The target is an immunity 53 family protein from an unclassified Bradyrhizobium, and the sequence here may be just one domain of it.

Target sequence: MPRLDPLIELQAWYAAQGNGCWEHQYGVKIDTIDNPGWSLKIDLYETDLSGRLFEDVDAGDQDGRDWYICRVRDYKFESFCGPALLSDVISVFLDWAEFRASA

The binder is a 67-residue minibinder that starts as: SEKLRWAEEFLSKMEEALREGKNYEAYRLIFKYQDDEENGFSDEEMDELLQRLGFKSVEDLYAYLAR

A model of the two together, with the target as the first chain:
């Protein structure tokens, strides 16, 4: 059962949070980081995910480029990852959020 | 105290990670030492520790690591 592209599913999740108010203060931030990699930060305040428990993720090869870490703290999903793993951290979020868009 | 030992361990490991350019390890140390169930540092405590290393805050460290 192929999953949808995680980026498409994240877009749908973001669109579902918009209510004319939330999207003016909160959102999703994707940025590059050095050595190289990505950061992904998603605001959870006033979403259904506020207060939902998350177990920290720390995975991959510490001496290589295939690593990622994720946590939820202070009403944010916060992750950092190696350059090829952005879709993987997006998928961690979507699986935890139980948000899977149907094709 | 145990919290003081934990803080000194964090600072030593963070200095080493930064010296060696191991940015993944730097991010990992933040999560590990903040999210520990027994000894986790609050945001204020972590900012104070990082100030001893010359960063204004966790966000300042993140900006440094992103360069």
């Amino acid at each position: 059962m192929p999953r949808l592209d995680p980026l498409i599913e994240l877009q749908a999740w973001y669109a579902a949070q918009g209510n004319g108010c939330w999207e003016h203060q909160y959102g999703v931030k994707i940025d590059t980081i050095d050595n190289p990699g990505w950061s992904l930060k998603i605001d959870l305040y006033e979403t259904d995910l506020s207060g939902r428990l998350f177990e920290d993720v720390d995975a991959g090869d510490q001496d290589g480029r295939d690593w990622y870490i994720c946590r939820v703290r202070d009403y944010k999903f916060e992750s950092f990852c190696g350059p090829a793993l952005l879709s993987d951290v997006i998928s961690v979020f979507l699986d935890w959020a139980e948000f899977r868009a149907s094709a | 105290s145990e919290k003081l030992r934990w803080a000194e361990e964090f600072l030593s490991k963070m200095e080493e990670a930064l010296r060696e350019g191991k940015n993944y390890e730097a991010y990992r140390l933040i999560f590990k030492y903040q999210d520990d169930e027994e000894n986790g540092f609050s945001d204020e405590e972590m900012d104070e520790l990082l100030q001893r290393l010359g960063f204004k805050s966790v966000e300042d460290l993140y900006a440094y690591l992103a360069r």

The site spans several target strands, where hydrophobic I33, W67, I69 and F80 lie alongside charged D58, R71, R73 and E78. Loops add polar residues, including D34, N35, D56 and D74. All structures and binding effects here come from computation, and none from measurement. Each mutant is made from the best design so far, called the parent, and compared with it.

## Mutant 1

What happens with Y to L at position 24, D to Q at 35 and L to Y at 65?

Prediction: a large loss, with no reliable binding pose. In the parent, binder Y24 hydrogen-bonds to target D58 and rests against Q62 and W67, while binder D35 forms salt bridges with target R71 and R73. Leucine lacks the hydroxyl and glutamine the charge, so either could matter. Binder L65 only grazes the target.

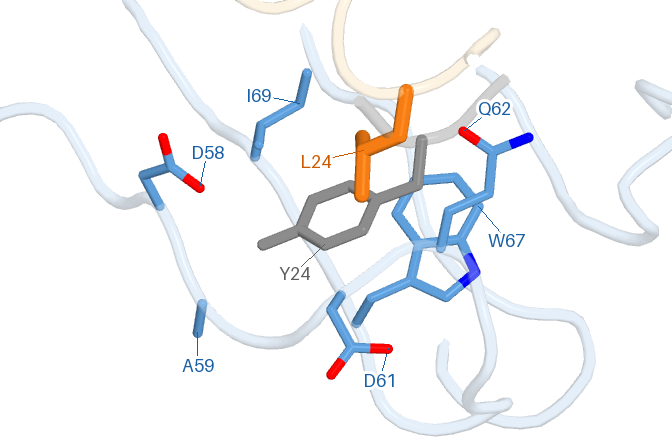
Y to L at 24 near target D58, Q62 and W67, with the old side chain gray, the new one orange and target residues blue. These views use one predicted model apiece and draw its polar contacts as dashes; the text goes by what most predictions agree on, which may be fewer bonds.

## Mutant 2

How does the binder take Q to D at position 34 and A to S at 66?

Prediction: it scores far below the parent and cannot be placed with confidence. Binder Q34 hydrogen-bonds to target R71, which the shorter aspartate may not reach. Serine puts a hydroxyl where binder A66 meets the target's hydrophobic I33.

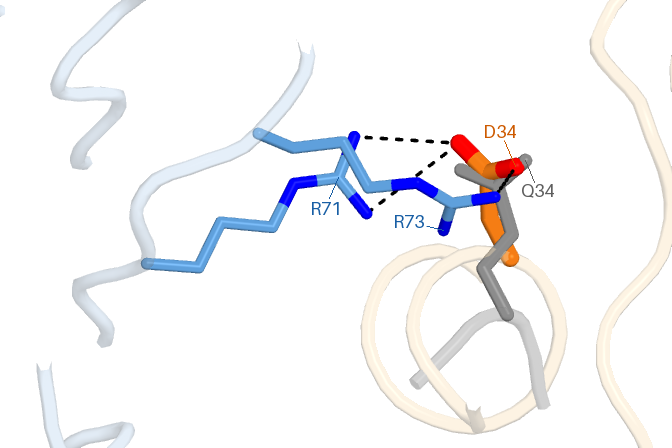
Q to D at 34, with target R71 and R73.

## Mutant 3

What about L to E at position 4 with F to L at 41?

Prediction: a gain, and this mutant becomes the parent. Position 4 has no lasting target contact before or after. Binder loop residue 41 goes from a backbone hydrogen bond with target R73 to a faint touch, so the contacts do not explain the gain.

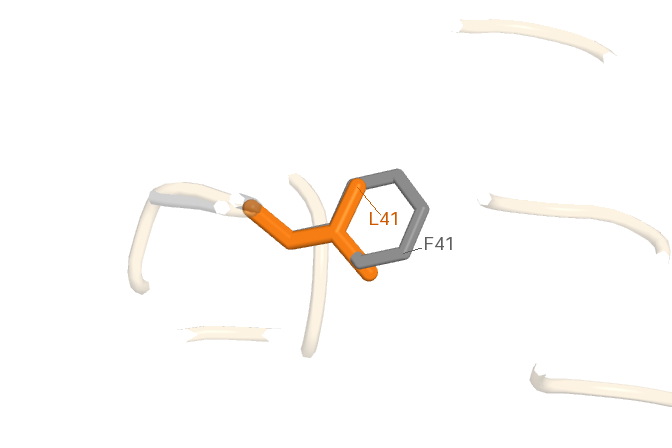
F to L at 41, with no target residue near enough to draw.

## Mutant 4

Where do E to P at position 37, D to N at 43 and V to I at 58 lead?

Prediction: affinity rises, and all three are carried forward. Binder D43 has a salt bridge to target R73 but sits near the like-charged D74. Neutral N43 hydrogen-bonds to both, plausibly relieving repulsion. Binder I58 brushes target R71 and P37 stays clear, while binder N23 and Y24 gain contacts with the target's D34–N35 loop. No single substitution can be credited.

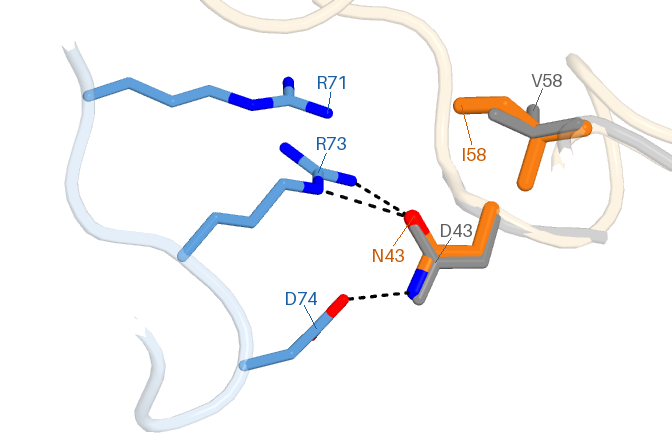
D to N at 43 and V to I at 58, with target R71, R73 and D74.

## Mutant 5

What follows from W to F at position 6 and L to T at 65?

Prediction: affinity falls sharply. T65 gains a backbone-to-backbone hydrogen bond with target D34, but binder Y62 loses its hold on target E78, and binder D35 leaves target D56. Position 6 makes no persistent target contact, so any effect there is presumably through the binder's fold.

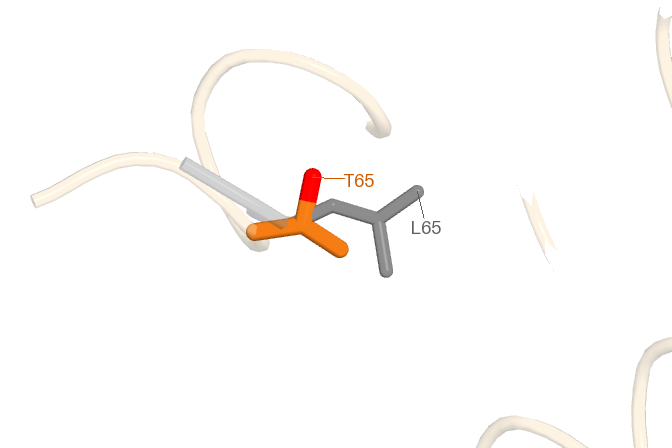
L to T at 65, with no target residue within drawing range.

## Mutant 6

How do L to F at position 41 and A to F at 66 fare?

Prediction: a large loss, and the pose becomes uncertain. In this parent, L41 hydrogen-bonds to target R73 through its backbone, as phenylalanine did at the start. That makes position 66 the likelier cause, since a ring may not fit where alanine meets target I33.

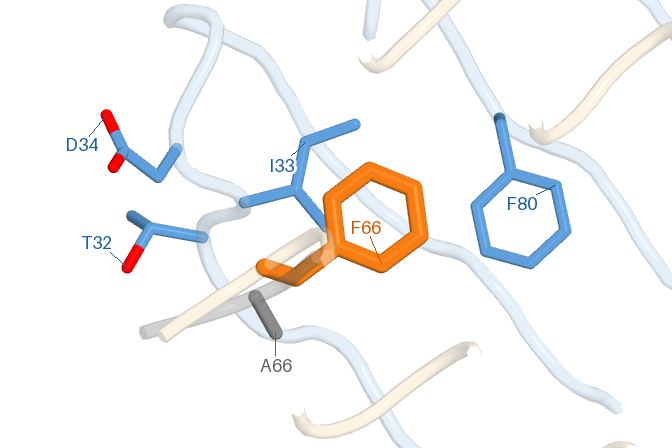
A to F at 66, overlaid on the parent's pose, with target T32, I33, D34 and F80.

## Mutant 7

What comes of F to L at position 31 and E to S at 59?

Prediction: the mutant scores far below the parent, without a dependable pose. Binder F31, in helix 2, lies across target I69, C70, R71, E78 and F80, and leucine probably cannot cover that surface as a flat ring does. Binder E59 only skims target K41.

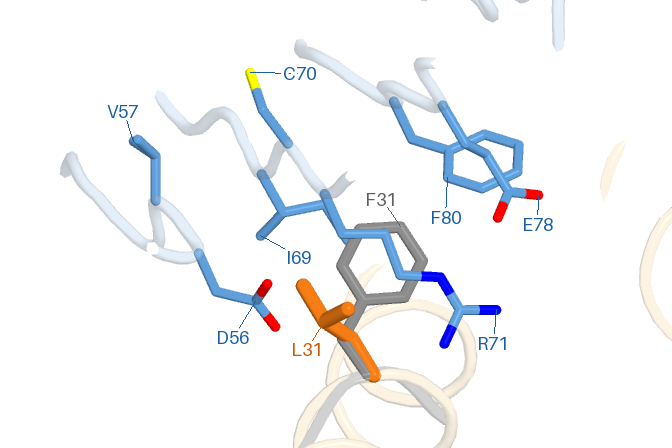
F to L at 31, overlaid on the parent's pose, with target I69, C70, R71, E78 and F80.

## Mutant 8

What if A to I at position 26 accompanies L to T at 65?

Prediction: a gain, giving a new parent. T65 again bonds backbone to backbone with target D34, while I26 has no stable target contact. Binder Y24 shifts from target N35 to D58, and binder Y27 reaches target W67, although binder R28 loses a salt bridge to target D58. Mutant 5 also carries T65, so the different outcomes appear to depend on positions 6 and 26.

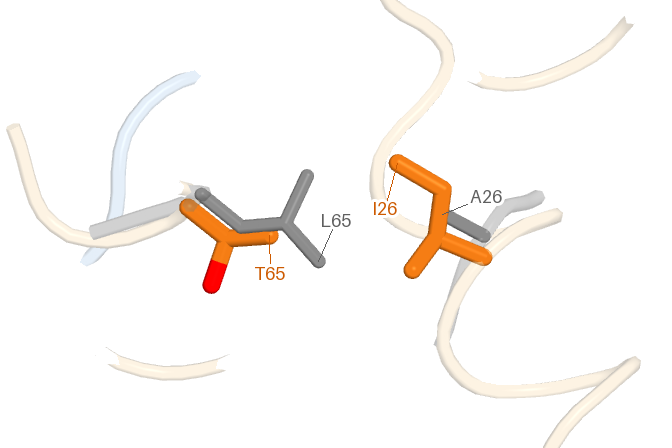
L to T at 65 and A to I at 26, with no target residue close enough to show.

## Mutant 9

What do Y to R at position 24, F to Y at 31 and Y to F at 62 do together?

Prediction: affinity falls. Binder R24 forms a salt bridge with target D58 and bonds to the backbone of A59 and D61, but gives up Q62. Binder Y31 keeps the ring's packing and adds hydrogen bonds to target E78, while F62, lacking a hydroxyl, loses E78 and keeps only F80. The new polar contacts apparently do not repay what is lost.

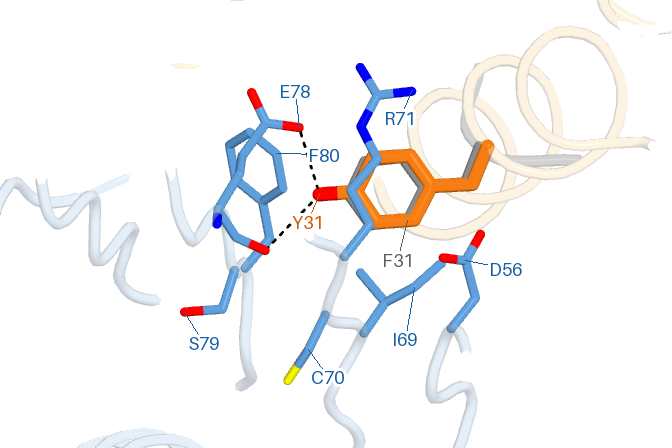
F to Y at 31, with target I69, R71, E78 and F80.

## Mutant 10

What is the effect of Q to D at position 34, D to P at 35 and N to D at 43?

Prediction: a large loss, with no trustworthy pose. All three positions face target R71 or R73. Proline removes the salt bridges of binder D35 and may distort helix 2, the side chain at 34 is shortened, and a negative charge returns beside target D74.

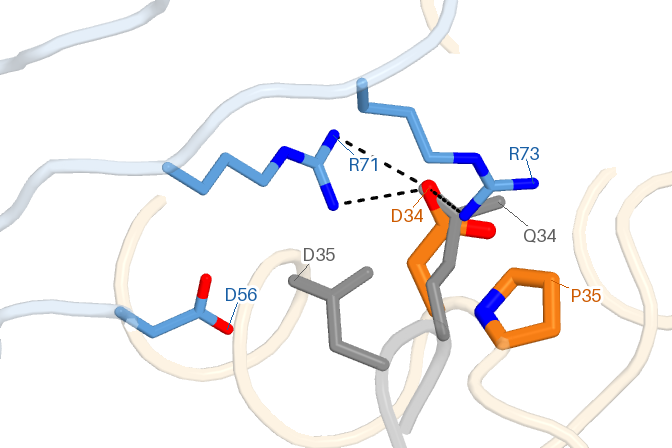
Q to D at 34 and D to P at 35, with target D56, R71 and R73.

## Mutant 11

How about R to V at position 28 and Q to E at 34?

Prediction: this scores below the parent. Binder V28 keeps contact with target I69 but loses D58. Binder E34 makes salt bridges with target R71 and R73, and binder Y27 gains target I69, so the contacts leave the loss largely unexplained. One possibility is that the new charge costs more to strip of water than it returns.

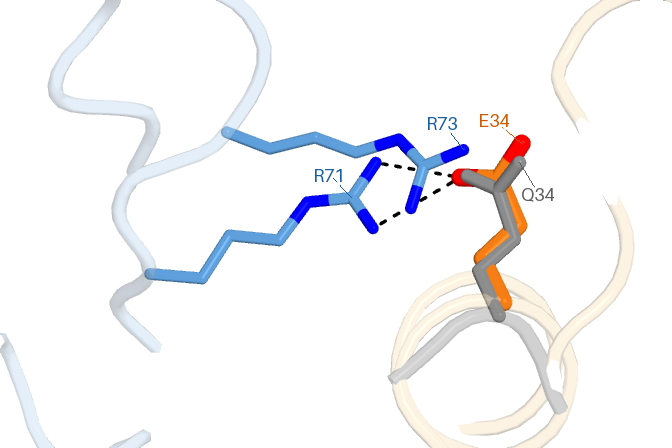
Q to E at 34, with target R71 and R73.

## Mutant 12

What results from R to L at position 28, F to Y at 31 and S to Q at 42?

Prediction: affinity drops steeply, and the binder's placement is unresolved. Leucine replaces an arginine lying against target D58 and I69, and binder S42 has only a marginal contact with target R73. Tyrosine at 31 keeps a pose in mutant 9, so its hydroxyl alone seems an incomplete explanation.

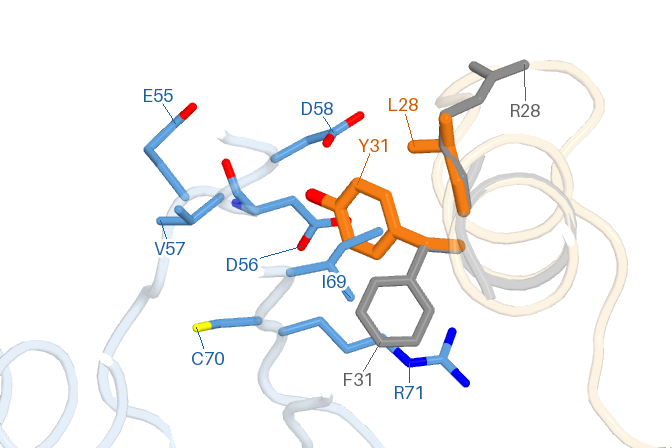
F to Y at 31 and R to L at 28, overlaid on the parent's pose, with target D56, D58, I69 and R71.

## Mutant 13

Which way do G to D at position 21 and F to T at 31 move the design?

Prediction: a loss. Binder T31 touches target D56, I69 and R71 but gives up C70, E78 and F80, a plausible cost of removing the ring. Binder D21 gains a backbone hydrogen bond to target N35. Neighbours adjust too: binder Y24 replaces R28 on target I69, and Y62 bonds to target R71.

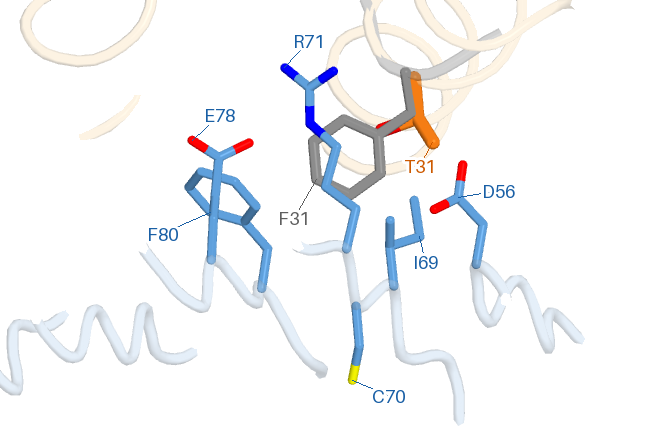
F to T at 31, with target D56, I69, R71, E78 and F80.

## Mutant 14

What happens with Y to D at position 24 and D to S at 35?

Prediction: the mutant scores far below the parent, and no convincing pose emerges. Aspartate removes the ring from target W67 and brings a negative charge toward target D58. Serine cannot keep the salt bridges to target R71 and R73.

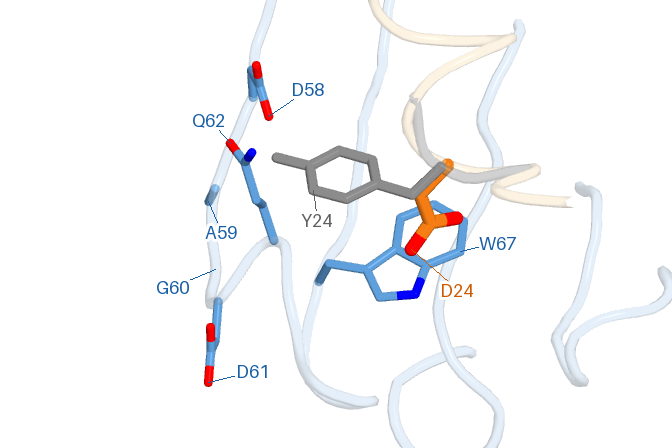
Y to D at 24, overlaid on the parent's pose, with target D58, D61, Q62 and W67.

## Mutant 15

And if Y to D at position 24 comes with R to I at 67?

Prediction: again a large loss, with the pose in doubt. Binder D35 is intact this time, and binder R67 merely brushes target D34. Suspicion therefore falls on the aspartate at 24, which faces an already acidic patch.

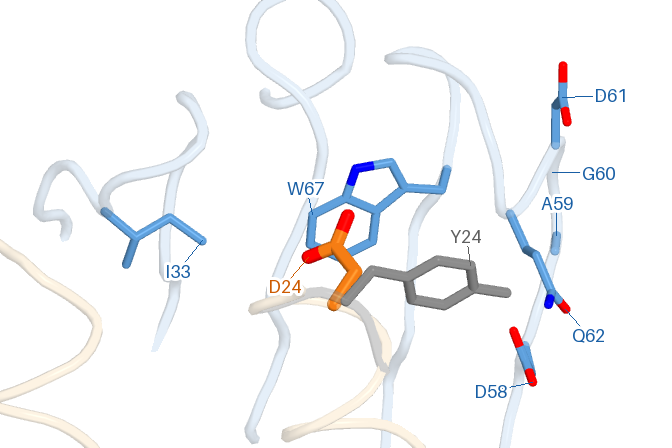
Y to D at 24, overlaid on the parent's pose, with target I33, D58, Q62 and W67.

## Mutant 16

How does the design respond to N to F at position 43 and Y to F at 62?

Prediction: affinity falls a long way, and the complex cannot be modelled reliably. Phenylalanine's side chain cannot replace the hydrogen bonds from binder N43 to target R73 and D74, or from binder Y62 to target E78. Either loss could contribute.

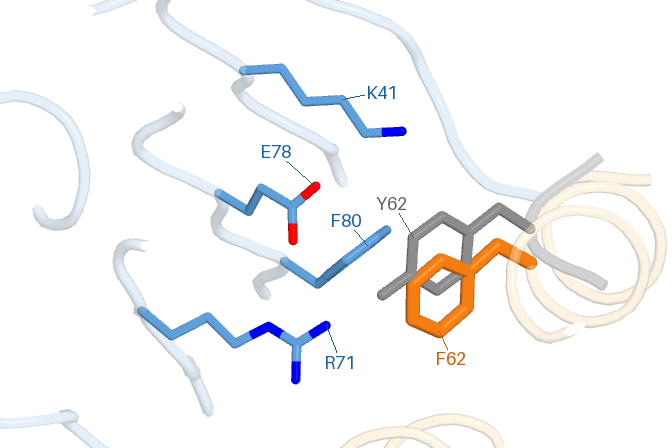
Y to F at 62, with target K41, R71, E78 and F80.

## Mutant 17

What of F to L at position 31, Y to A at 62 and R to K at 67?

Prediction: a large loss, without a credible pose. Binder F31 and Y62 both lie against target E78 and F80, so removing both rings probably leaves that patch poorly covered. The change at 67 is conservative and peripheral.

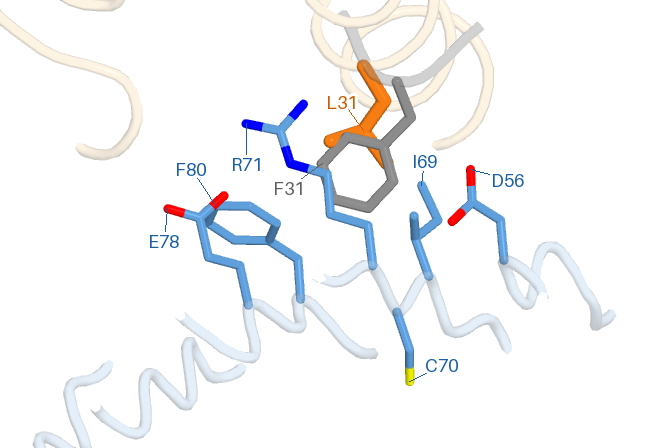
F to L at 31, with target I69, C70, R71, E78 and F80.

## Mutant 18

Where do Y to M at position 24 and D to W at 35 leave the design?

Prediction: it scores far below the parent, and its position on the target is unclear. Methionine lacks the hydroxyl that binder Y24 offers target D58. Tryptophan puts uncharged bulk where a carboxylate pairs with target R71 and R73.

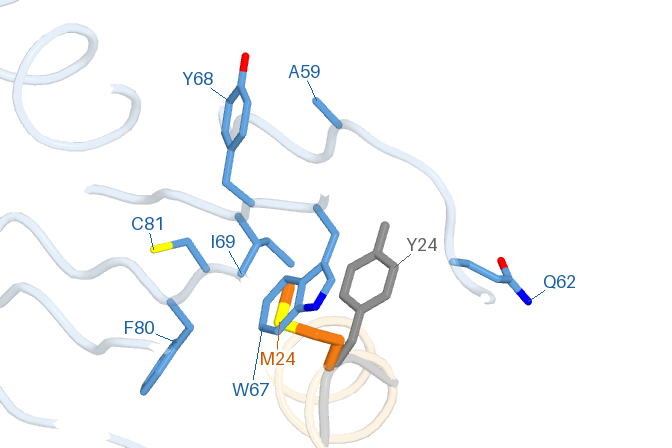
Y to M at 24, overlaid on the parent's pose, with target Q62, W67, I69 and F80.

## Mutant 19

What follows from N to S at position 23, R to A at 28 and R to S at 67?

Prediction: essentially no change, and the parent stays. Binder S23 trades a hydrogen bond to the backbone of target D34 for one to N35. Binder A28 hardly reaches target D58 and I69, and position 67 still just grazes target D34. The arginine at 28 therefore seems dispensable, at least in this combination.

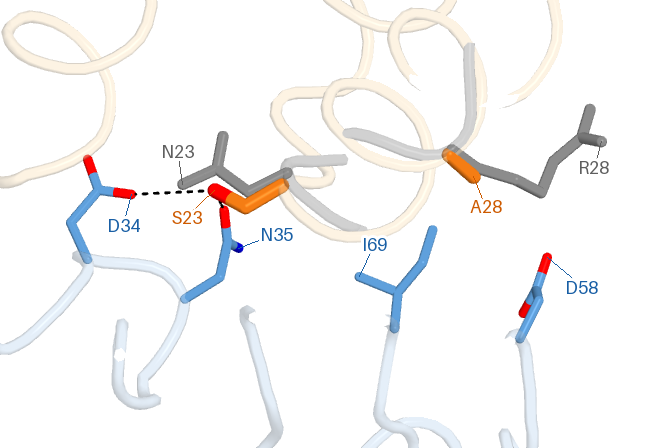
N to S at 23 and R to A at 28, with target D34, N35, D58 and I69.

## What the target wants

The best design is mutant 8, which also carries the substitutions of mutants 3 and 4. Its predicted binding is far better than that of the starting design, and its interface is modelled with confidence.

Final sequence: SEKERWAEEFLSKMEEALREGKNYEIYRLIFKYQDDPENGLSNEEMDELLQRLGFKSIEDLYAYTAR

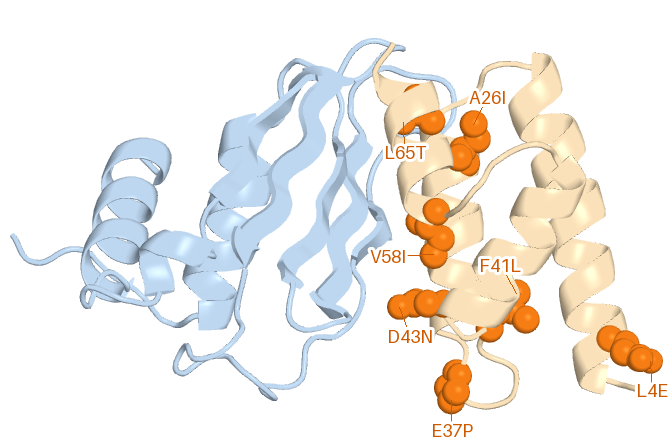
The final complex, with the target pale blue, the binder pale orange and side chains that differ from the start as orange spheres.

The predictions favor an aromatic centre, carried mainly by binder helix 2. F31 covers target I69, R71 and F80, Y27 meets I33, W67 and F80, and Y24 pairs a ring on W67 with a hydrogen bond to D58. From helix 4, Y62 does likewise with F80 and E78. Around them, the predictions favor Q34 and acidic D35 facing the target's arginines, neutral N43 between target R73 and D74, and a small nonpolar residue at 66. Binder positions 23, 28 and 67 look more flexible, although mutants with valine or leucine at 28 score below the parent.

The predictions disfavor removing the rings, placing an acid at 24 or 34, dropping the charge at 35 and losing the hydroxyl at 62. Every mutant here combines substitutions, so these preferences are inferences. Extra salt bridges do not guarantee a predicted gain, and each improvement includes a substitution away from the interface, so the rest of the binder deserves attention too.